# A nanobody interface on a Marinomonas DUF7793 protein

The target is a DUF7793 domain-containing protein from an unclassified Marinomonas, possibly just one domain of it. The site consists mostly of loops, bordered by helix and strand residues. All structures here are computer models, and the binding outcomes are predicted from them rather than measured.

Target: MFLDDLPFGLFMEIEPNIMEVIINEGVQISRQQIEQMEQGLLQKYQDHPYSLLINRKNAYSHEHDALSRVAELKNVEAMAIIAYTDATAIAAKMHLLYSNNIQIFTDKASALNWLKQNQ

Starting nanobody: QVQLVESGGGLVQAGDSLRLSCAASGRTFSNYAMGWFRQALGKEREFVAVIRSSPPRTYYTDSVKGRFTISRDNAKNTVYLQMNSLKPEDTAVYYCARKDGSGLLGIQNEGKYDYWGQGTQVTVSS

Predicted structure:
Amino acid sequence: MFLDDLPFGLFMEIEPNIMEVIINEGVQISRQQIEQMEQGLLQKYQDHPYSLLINRKNAYSHEHDALSRVAELKNVEAMAIIAYTDATAIAAKMHLLYSNNIQIFTDKASALNWLKQNQ
Amino acid sequence: QVQLVESGGGLVQAGDSLRLSCAASGRTFSNYAMGWFRQALGKEREFVAVIRSSPPRTYYTDSVKGRFTISRDNAKNTVYLQMNSLKPEDTAVYYCARKDGSGLLGIQNEGKYDYWGQGTQVTVSS
């Protein structure tokens, strides 16, 4: 499935091999939706490593199985999560339980700089 | 279907150097990050170093930074660990491992590595 066909979010390559992800308001991300996103990412990037910039502009949540599935995404180099409030920053720390090379930021410029250093 | 074979271990004295090699069978070696782990007697296996192929990037656990260097030769399907200034605390069985893909997310998580070698013993005496 192509990334543009996924109805639960917006996916835009903002730098070479860095994909910005904005999940729609009110979505509860399932394990299956993470798998669909992975299929689209692998179709675009093939065997090349890529990084994710998760821009939490909207309120959304994860099913329990989805958090662990995010940590299993193939060919991901690094993941930066932008959280605009203390509450969302605390919630985003759940991803750290499942993988290293994930970092939380409060602004896009810092997140992007960190991802570029991990390229 | 992929086999990883470590070599180069042995008994050395503190301050000595060793170079470990890991020969990988199979195709598309360059599509995978490669790592080294180690397990001391009575302890859990721990991450040592990892190398991504293209562009090359390396990461090390803190206790080996500046002393160990990971490298790879994609033409020979081989990854190396140059270990300098060895200490008794470096004594362990060293394992070569192939990561599940080309990226470095989750380098310390053993579940992200799909093939493992049988290990080579490194013993550092004082």
């Amino acid at each position: 499935m192509f990334l543009d066909d996924l109805p639960f979010g917006l996916f835009m390559e903002i730098e070479p091999n860095i994909m910005e992800v904005i999940i729609n308001e009110g979505v509860q991300i399932s394990r299956q939706q993470i798998e669909q996103m992975e299929q689209g990412l692998l179709q675009k990037y093939q065997d090349h490593p890529y990084s994710l910039l998760i821009n939490r502009k909207n309120a959304y949540s994860h099913e329990h199985d989805a958090l662990s599935r995010v940590a299993e995404l193939k060919n991901v180099e690094a993941m930066a999560i932008i959280a605009y409030t203390d509450a969302t920053a605390i919630a985003a720390k759940m991803h750290l339980l499942y993988s290293n090379n994930i970092q939380i930021f409060t602004d896009k410029a810092s997140a992007l700089n960190w991802l570029k250093q991990n390229q | 279907q992929v086999q990883l074979v470590e070599s180069g271990g042995g008994l050395v004295q503190a301050g000595d150097s060793l170079r470990l090699s890991c020969a990988a069978s199979g195709r598309t070696f360059s599509n995978y990050a490669m790592g080294w782990f180690r397990q001391a007697l009575g302890k859990e296996r721990e991450f040592v170093a990892v190398i991504r192929s293209s562009p090359p990037r390396t990461y090390y656990t803190d206790s080996v930074k500046g002393r160990f260097t990971i490298s790879r030769d994609n033409a020979k399907n081989t990854v190396y660990l140059q270990m300098n200034s060895l200490k008794p605390e470096d004594t362990a069985v060293y394992y070569c491992a192939r990561k599940d893909g080309s990226g470095l997310l989750g380098i310390q998580n053993e579940g992200k590595y799909d093939y493992w070698g049988q290990g080579t013993q490194v013993t550092v005496s004082s």

Numbering runs sequentially along each chain, without an antibody scheme. Mutations are always in the binder. Each design is built on the reference, the best sequence so far, and compared with it.

## CDR3 along the target's loops

Design 1 changes S to A at position 102 and L to N at position 104, both in CDR3. S102 hydrogen-bonds to target D47 and N75, while L104 pairs its backbone with target V76 and rests against E77. Versus the reference, this is probably a far weaker binder, with no reliable docking. Losing the serine hydroxyl may matter, though either mutation could be responsible.

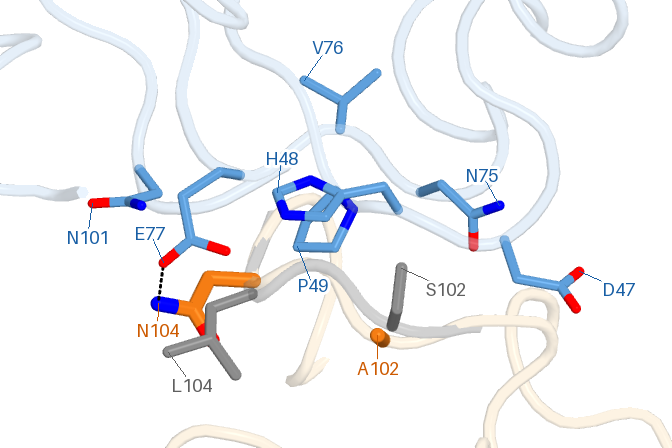
S to A at 102 and L to N at 104 near target D47, N75 and E77, with old side chains gray, new ones orange and target residues blue. The close-ups each come from a single predicted structure, whose polar contacts are dashed; the text goes by what most predictions agree on, which may be fewer bonds.

Design 2 changes L to A at position 105, G to R at 106 and Q to E at 108. L105 pairs with the target backbone at V76 and E77 and nestles against V76, S99, N101 and I102. G106 bonds to target S99 and N100, and Q108 grazes N100. The set is predicted to reduce affinity sharply, and the pose becomes uncertain. Alanine probably underfills the leucine's space, and arginine may crowd the loop.

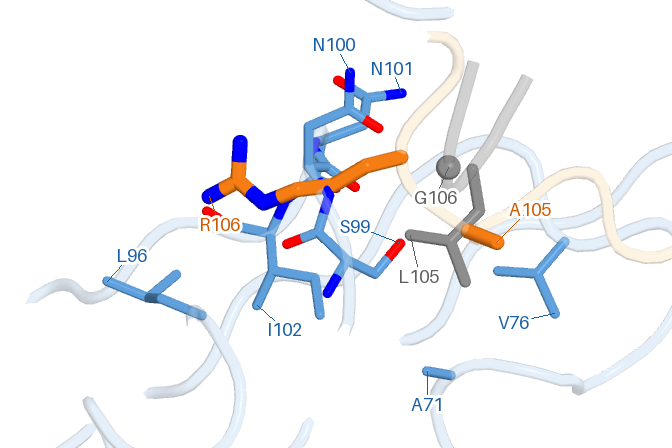
L to A at 105 and G to R at 106, laid onto the earlier pose near target V76, N100 and I102.

Design 3 changes G to R at position 101, which brushes target N75, and L to F at 104, beside target V76 and E77. With these introduced, predicted affinity falls steeply and no convincing complex forms. The added bulk may disturb the loop's backbone pairing.

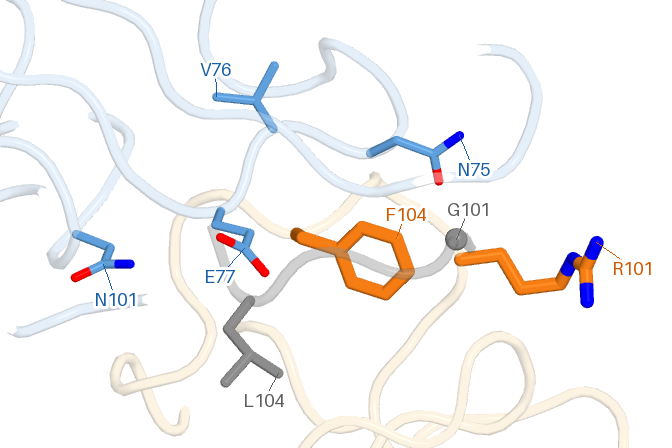
G to R at 101 and L to F at 104 near target N75, V76 and E77.

## CDR1, CDR2 and the adjoining CDR3

Design 4 changes R to Y at position 52 and Y to K at 59, both in CDR2, plus S to N at 102. R52 lies against target P49 and forms a salt bridge with E77, Y59 bonds to target N118, and S102 links target D47 and N75. The combination seems highly unfavorable to modelled binding, leaving no dependable pose. Tyrosine cannot form that salt bridge, which is one plausible cause.

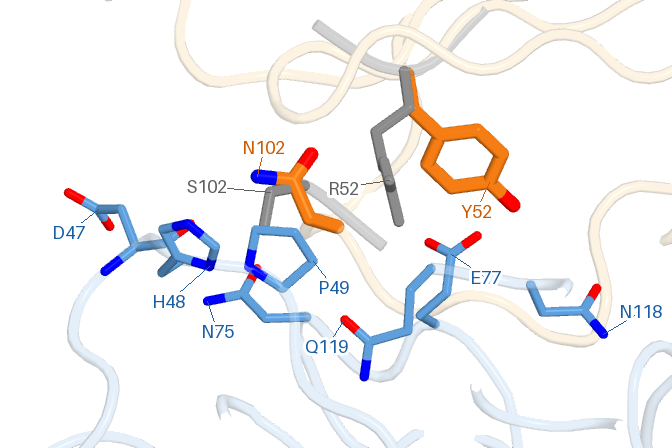
R to Y at 52 and S to N at 102, laid onto the earlier pose near target P49, N75 and E77.

Design 5 changes N to F at position 31 in CDR1 and S to P at 102. Both original residues hydrogen-bond to target D47, and S102 also holds N75. This is probably a much weaker binder than the reference, and its placement is uncertain. Neither new side chain can hydrogen-bond to D47, and proline also constrains the backbone.

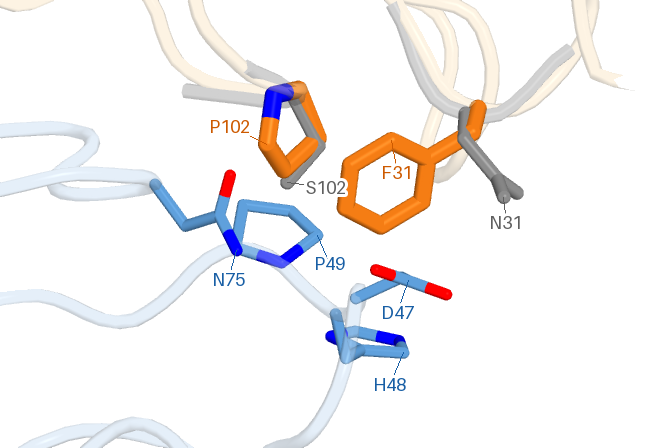
N to F at 31 and S to P at 102, laid onto the earlier pose near target D47 and N75.

Design 6 changes S to N at position 54, L to H at 105 and G to S at 106. S54 skims target P49, L105 sits against target V76 and I102, and G106 bonds to target S99 and N100. These mutations are predicted to reduce affinity greatly, with no clear binding mode. Histidine may be too polar for the leucine's surroundings, although the lost glycine is also a suspect.

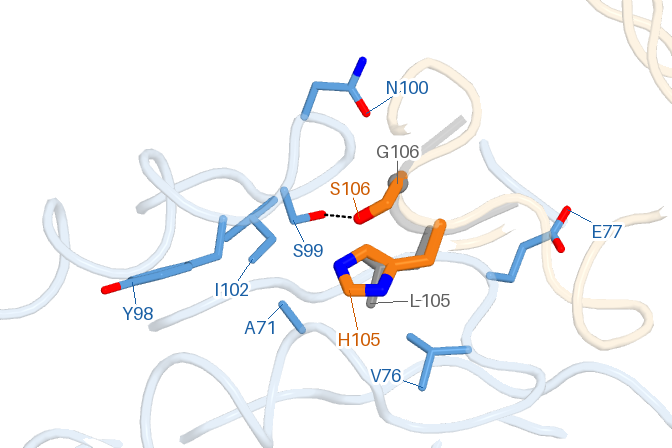
L to H at 105 and G to S at 106 near target V76, S99 and I102.

## The target's A71–L73 and Q117–N118 edges

Design 7 changes G to S at position 111 and K to R at 112, both in CDR3. G111 has no lasting target contact, and K112 bonds to the backbone of target A71 and L73. With the pair introduced, predicted affinity rises, and this becomes the reference. R112 keeps those bonds and also leans on target E72, while S111 makes no steady contact. Arginine's broad, positive tip plausibly suits this acidic edge, though serine could help shape the loop.

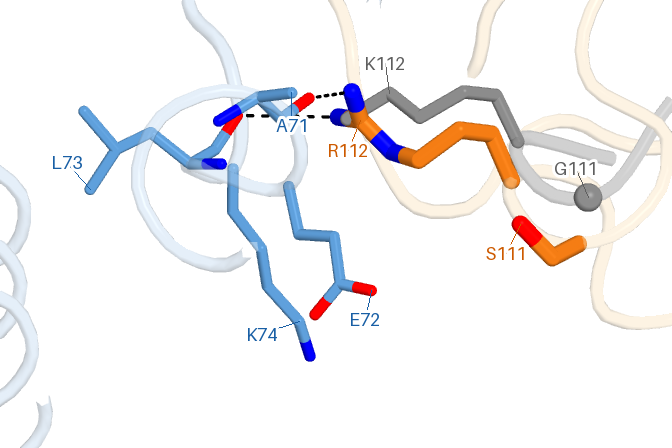
G to S at 111 and K to R at 112 near target A71, E72 and L73.

Design 8 changes R to S at position 57 in CDR2 and L to Q at 105. R57 forms a salt bridge with target E77 and bonds to Q117 and N118, while L105 contacts target V76, S99 and I102. The pair seems strongly unfavorable to predicted binding, and docking is unreliable. Serine probably lacks the reach, and glutamine puts an amide against nonpolar side chains.

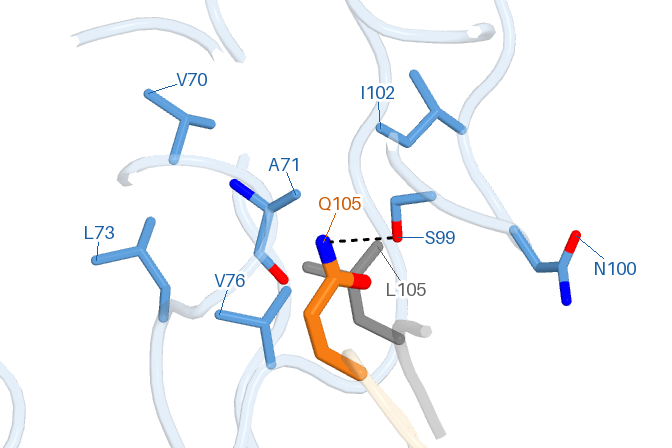
L to Q at 105 near target V76, S99 and I102.

Design 9 changes R to K at position 57, which touches target E77, Q117 and N118, and N to L at 109, which grazes target Y98. It is probably the stronger binder and replaces the reference. K57 keeps only a bond to the N118 backbone, and L109 remains peripheral. Elsewhere, binder P55 meets target P49 and binder G103 bonds to target K74, while binder N31 loses its bond to target D47. These mixed changes do not clearly explain the gain.

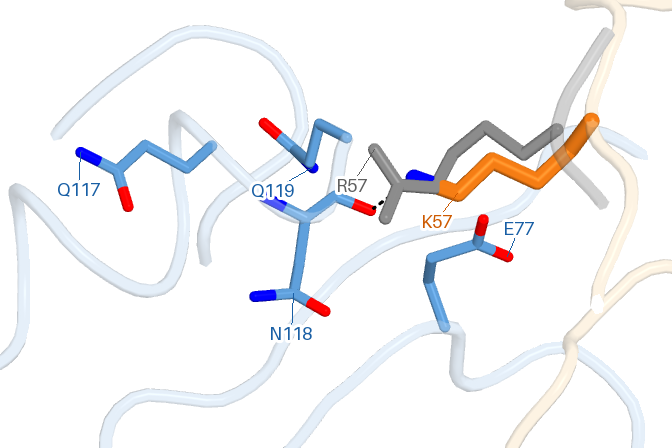
R to K at 57 near target E77, Q117 and N118.

## The target's N100–N101 loop and its neighbors

Design 10 changes K to R at position 57 and Q to E at 108. K57 bonds to the target's N118 backbone, and Q108 only brushes N100. The pair is predicted to reduce affinity greatly. R57 regains the salt bridge to target E77, E108 stays marginal, and binder L104 trades its backbone bond to target E77 for one to N101. The contacts hardly account for so large a drop.

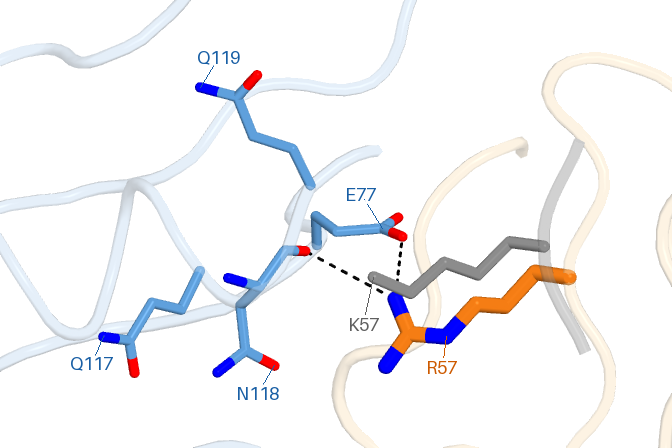
K to R at 57 near target E77 and N118.

Design 11 again changes K to R at position 57, beside target N118, and Q to E at 108, near target N100. It also changes I to Y at 107, which currently has no steady contact. With all three introduced, predicted affinity rises, making this the reference. Y107 lies against target N100 and N101, the binder backbone from 106 to 108 bonds to N100, and R57 reaches target Q117. Only tyrosine separates this from design 10, so it earns the credit for that turnaround. Its ring probably settles the loop against the flat asparagine amides.

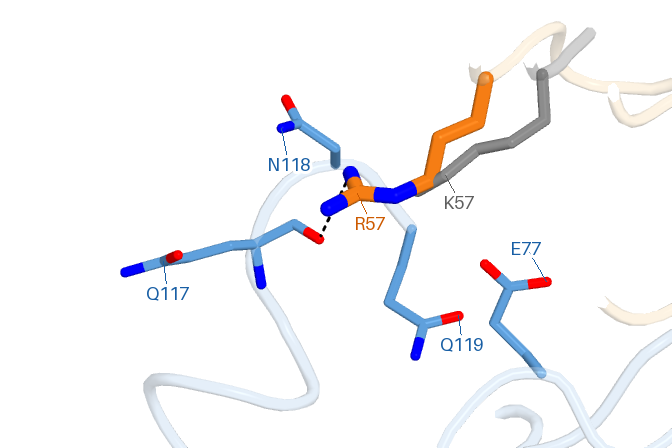
K to R at 57 near target Q117 and N118.

Design 12 changes L to F at position 105, which contacts target V76 and I102, and L to H at 109, which skims target Y98 and S99. The pair seems inconsequential for predicted binding, so the reference stays. F105 preserves the backbone pairing and also reaches target A71, M79 and S99, while H109 rests on S99. Position 105 apparently accepts another large hydrophobe, but more contact need not mean more predicted affinity.

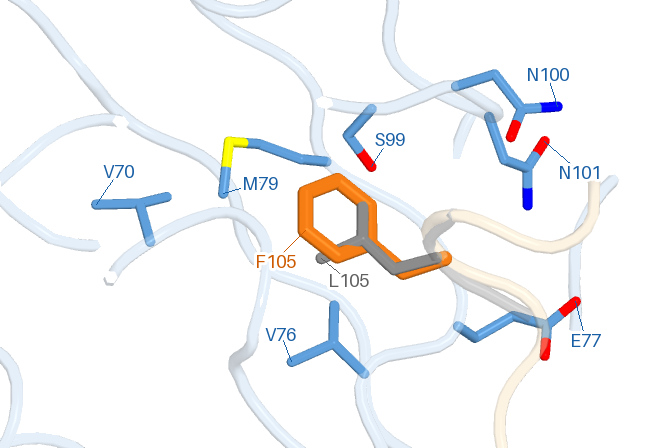
L to F at 105 near target V76, M79 and S99.

Design 13 changes L to S at position 104, Y to F at 107 and L to N at 109. L104 rests on target E77, Y107 covers target N100 and N101, and L109 grazes target Y98 and S99. This is probably the stronger binder and becomes the reference. S104 retains its backbone bonds and adds a side-chain bond to E77, F107 keeps the ring contacts, and N109 bonds to the Y98 backbone. Binder Y59 now engages target E77 and N101. A small hydroxyl plausibly suits E77 better than leucine does, though no mutation is isolated.

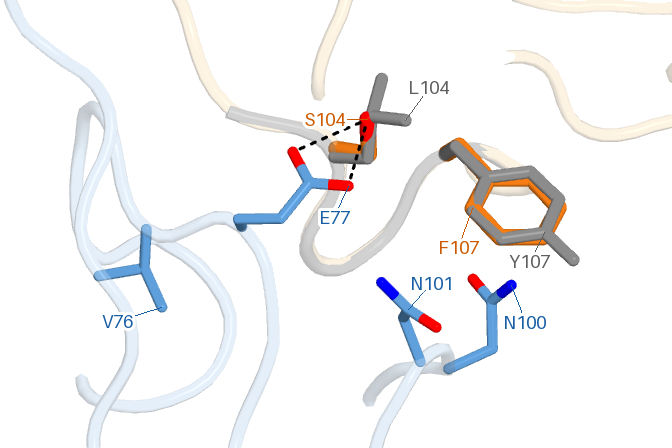
L to S at 104 and Y to F at 107 near target E77, N100 and N101.

## CDR2 and the flanks of CDR3

Design 14 changes R to K at position 57, which bonds to the target backbone at Q117 and N118, and F to Y at 107, which covers target N100 and N101. The pair is predicted to preserve affinity, and the reference stays. K57 loses those bonds but still touches N118, and Y107 mirrors phenylalanine's contacts. Both conservative swaps appear tolerable together.

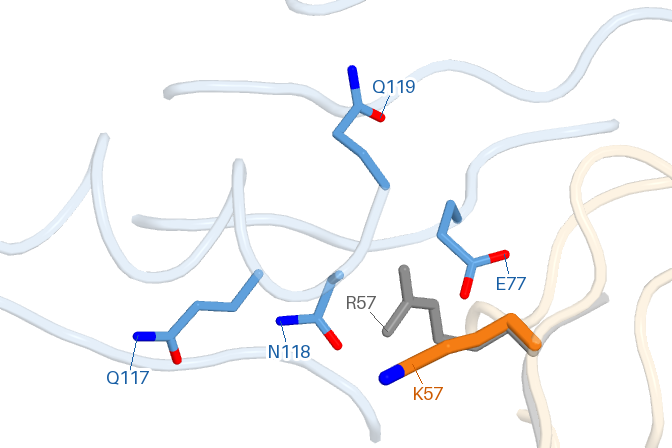
R to K at 57 near target Q117 and N118.

Design 15 changes Y to L at position 59 and R to M at 112. Y59 bonds to target E77 and N101, and R112 to the backbone of target A71 and L73. With these introduced, predicted affinity falls sharply and the pose is unresolved. Both replacements lack side-chain hydrogen-bond donors, a likely reason.

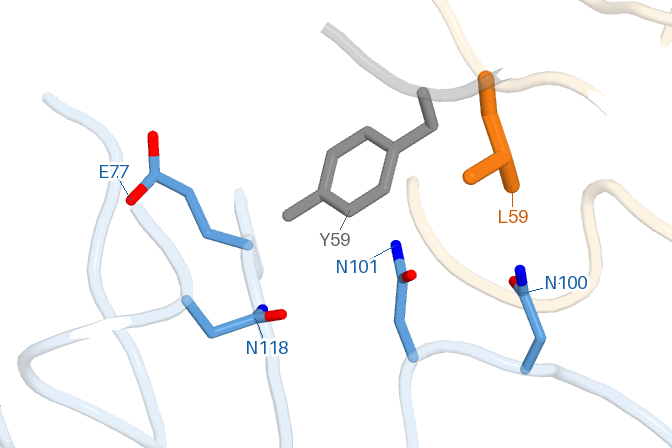
Y to L at 59 near target E77 and N101.

Design 16 changes Y to W at position 59, D to R at 100 and S to Y at 102. Y59 engages target E77 and N101, D100 brushes target K74, and S102 fits among target D47, P49 and N75. The set seems very unfavorable to modelled binding, with no trustworthy pose. Larger rings may not fit, and arginine could repel K74.

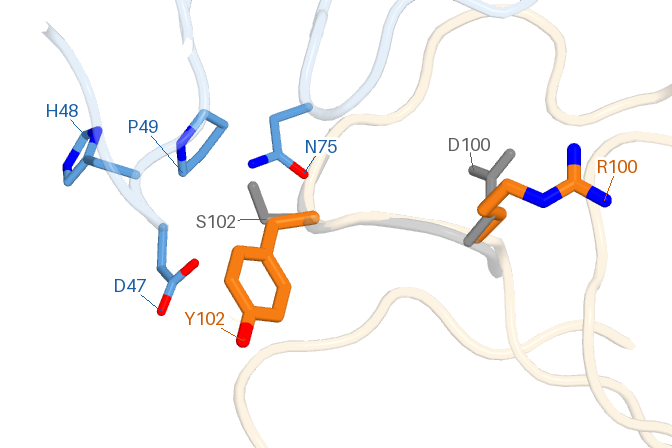
D to R at 100 and S to Y at 102 near target D47, P49 and N75.

## What this target wants from a binder

Design 13 is the best overall, with a confidently modelled interface and much stronger predicted binding than the start. Its net mutations are L to S at 104, I to F at 107, Q to E at 108, G to S at 111 and K to R at 112.

Final nanobody: QVQLVESGGGLVQAGDSLRLSCAASGRTFSNYAMGWFRQALGKEREFVAVIRSSPPRTYYTDSVKGRFTISRDNAKNTVYLQMNSLKPEDTAVYYCARKDGSGSLGFENESRYDYWGQGTQVTVSS

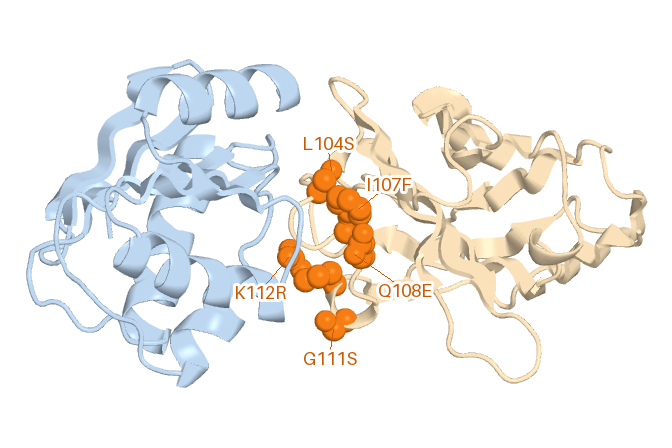
The final complex, with the target pale blue, the binder pale orange and side chains that differ from the start as orange spheres.

The predictions favor a CDR3 whose backbone bonds along target V76–E77 and S99–N100. That loop does best with serine at 102 between target D47 and N75, serine at 104 beside E77, leucine or phenylalanine at 105 against V76 and I102, glycine at 106, and an aromatic ring at 107 over N100 and N101. Around it, they favor binder N31 at target D47, binder R52 and Y59 at target E77, arginine or lysine at 57 near N118, and arginine at 112 beside A71–L73.

They disfavor replacing binder S102 or G106, putting a small or polar residue at 105, and stripping the donors from 59 and 112. Each of these comes bundled with other mutations, so the individual warnings remain inferences.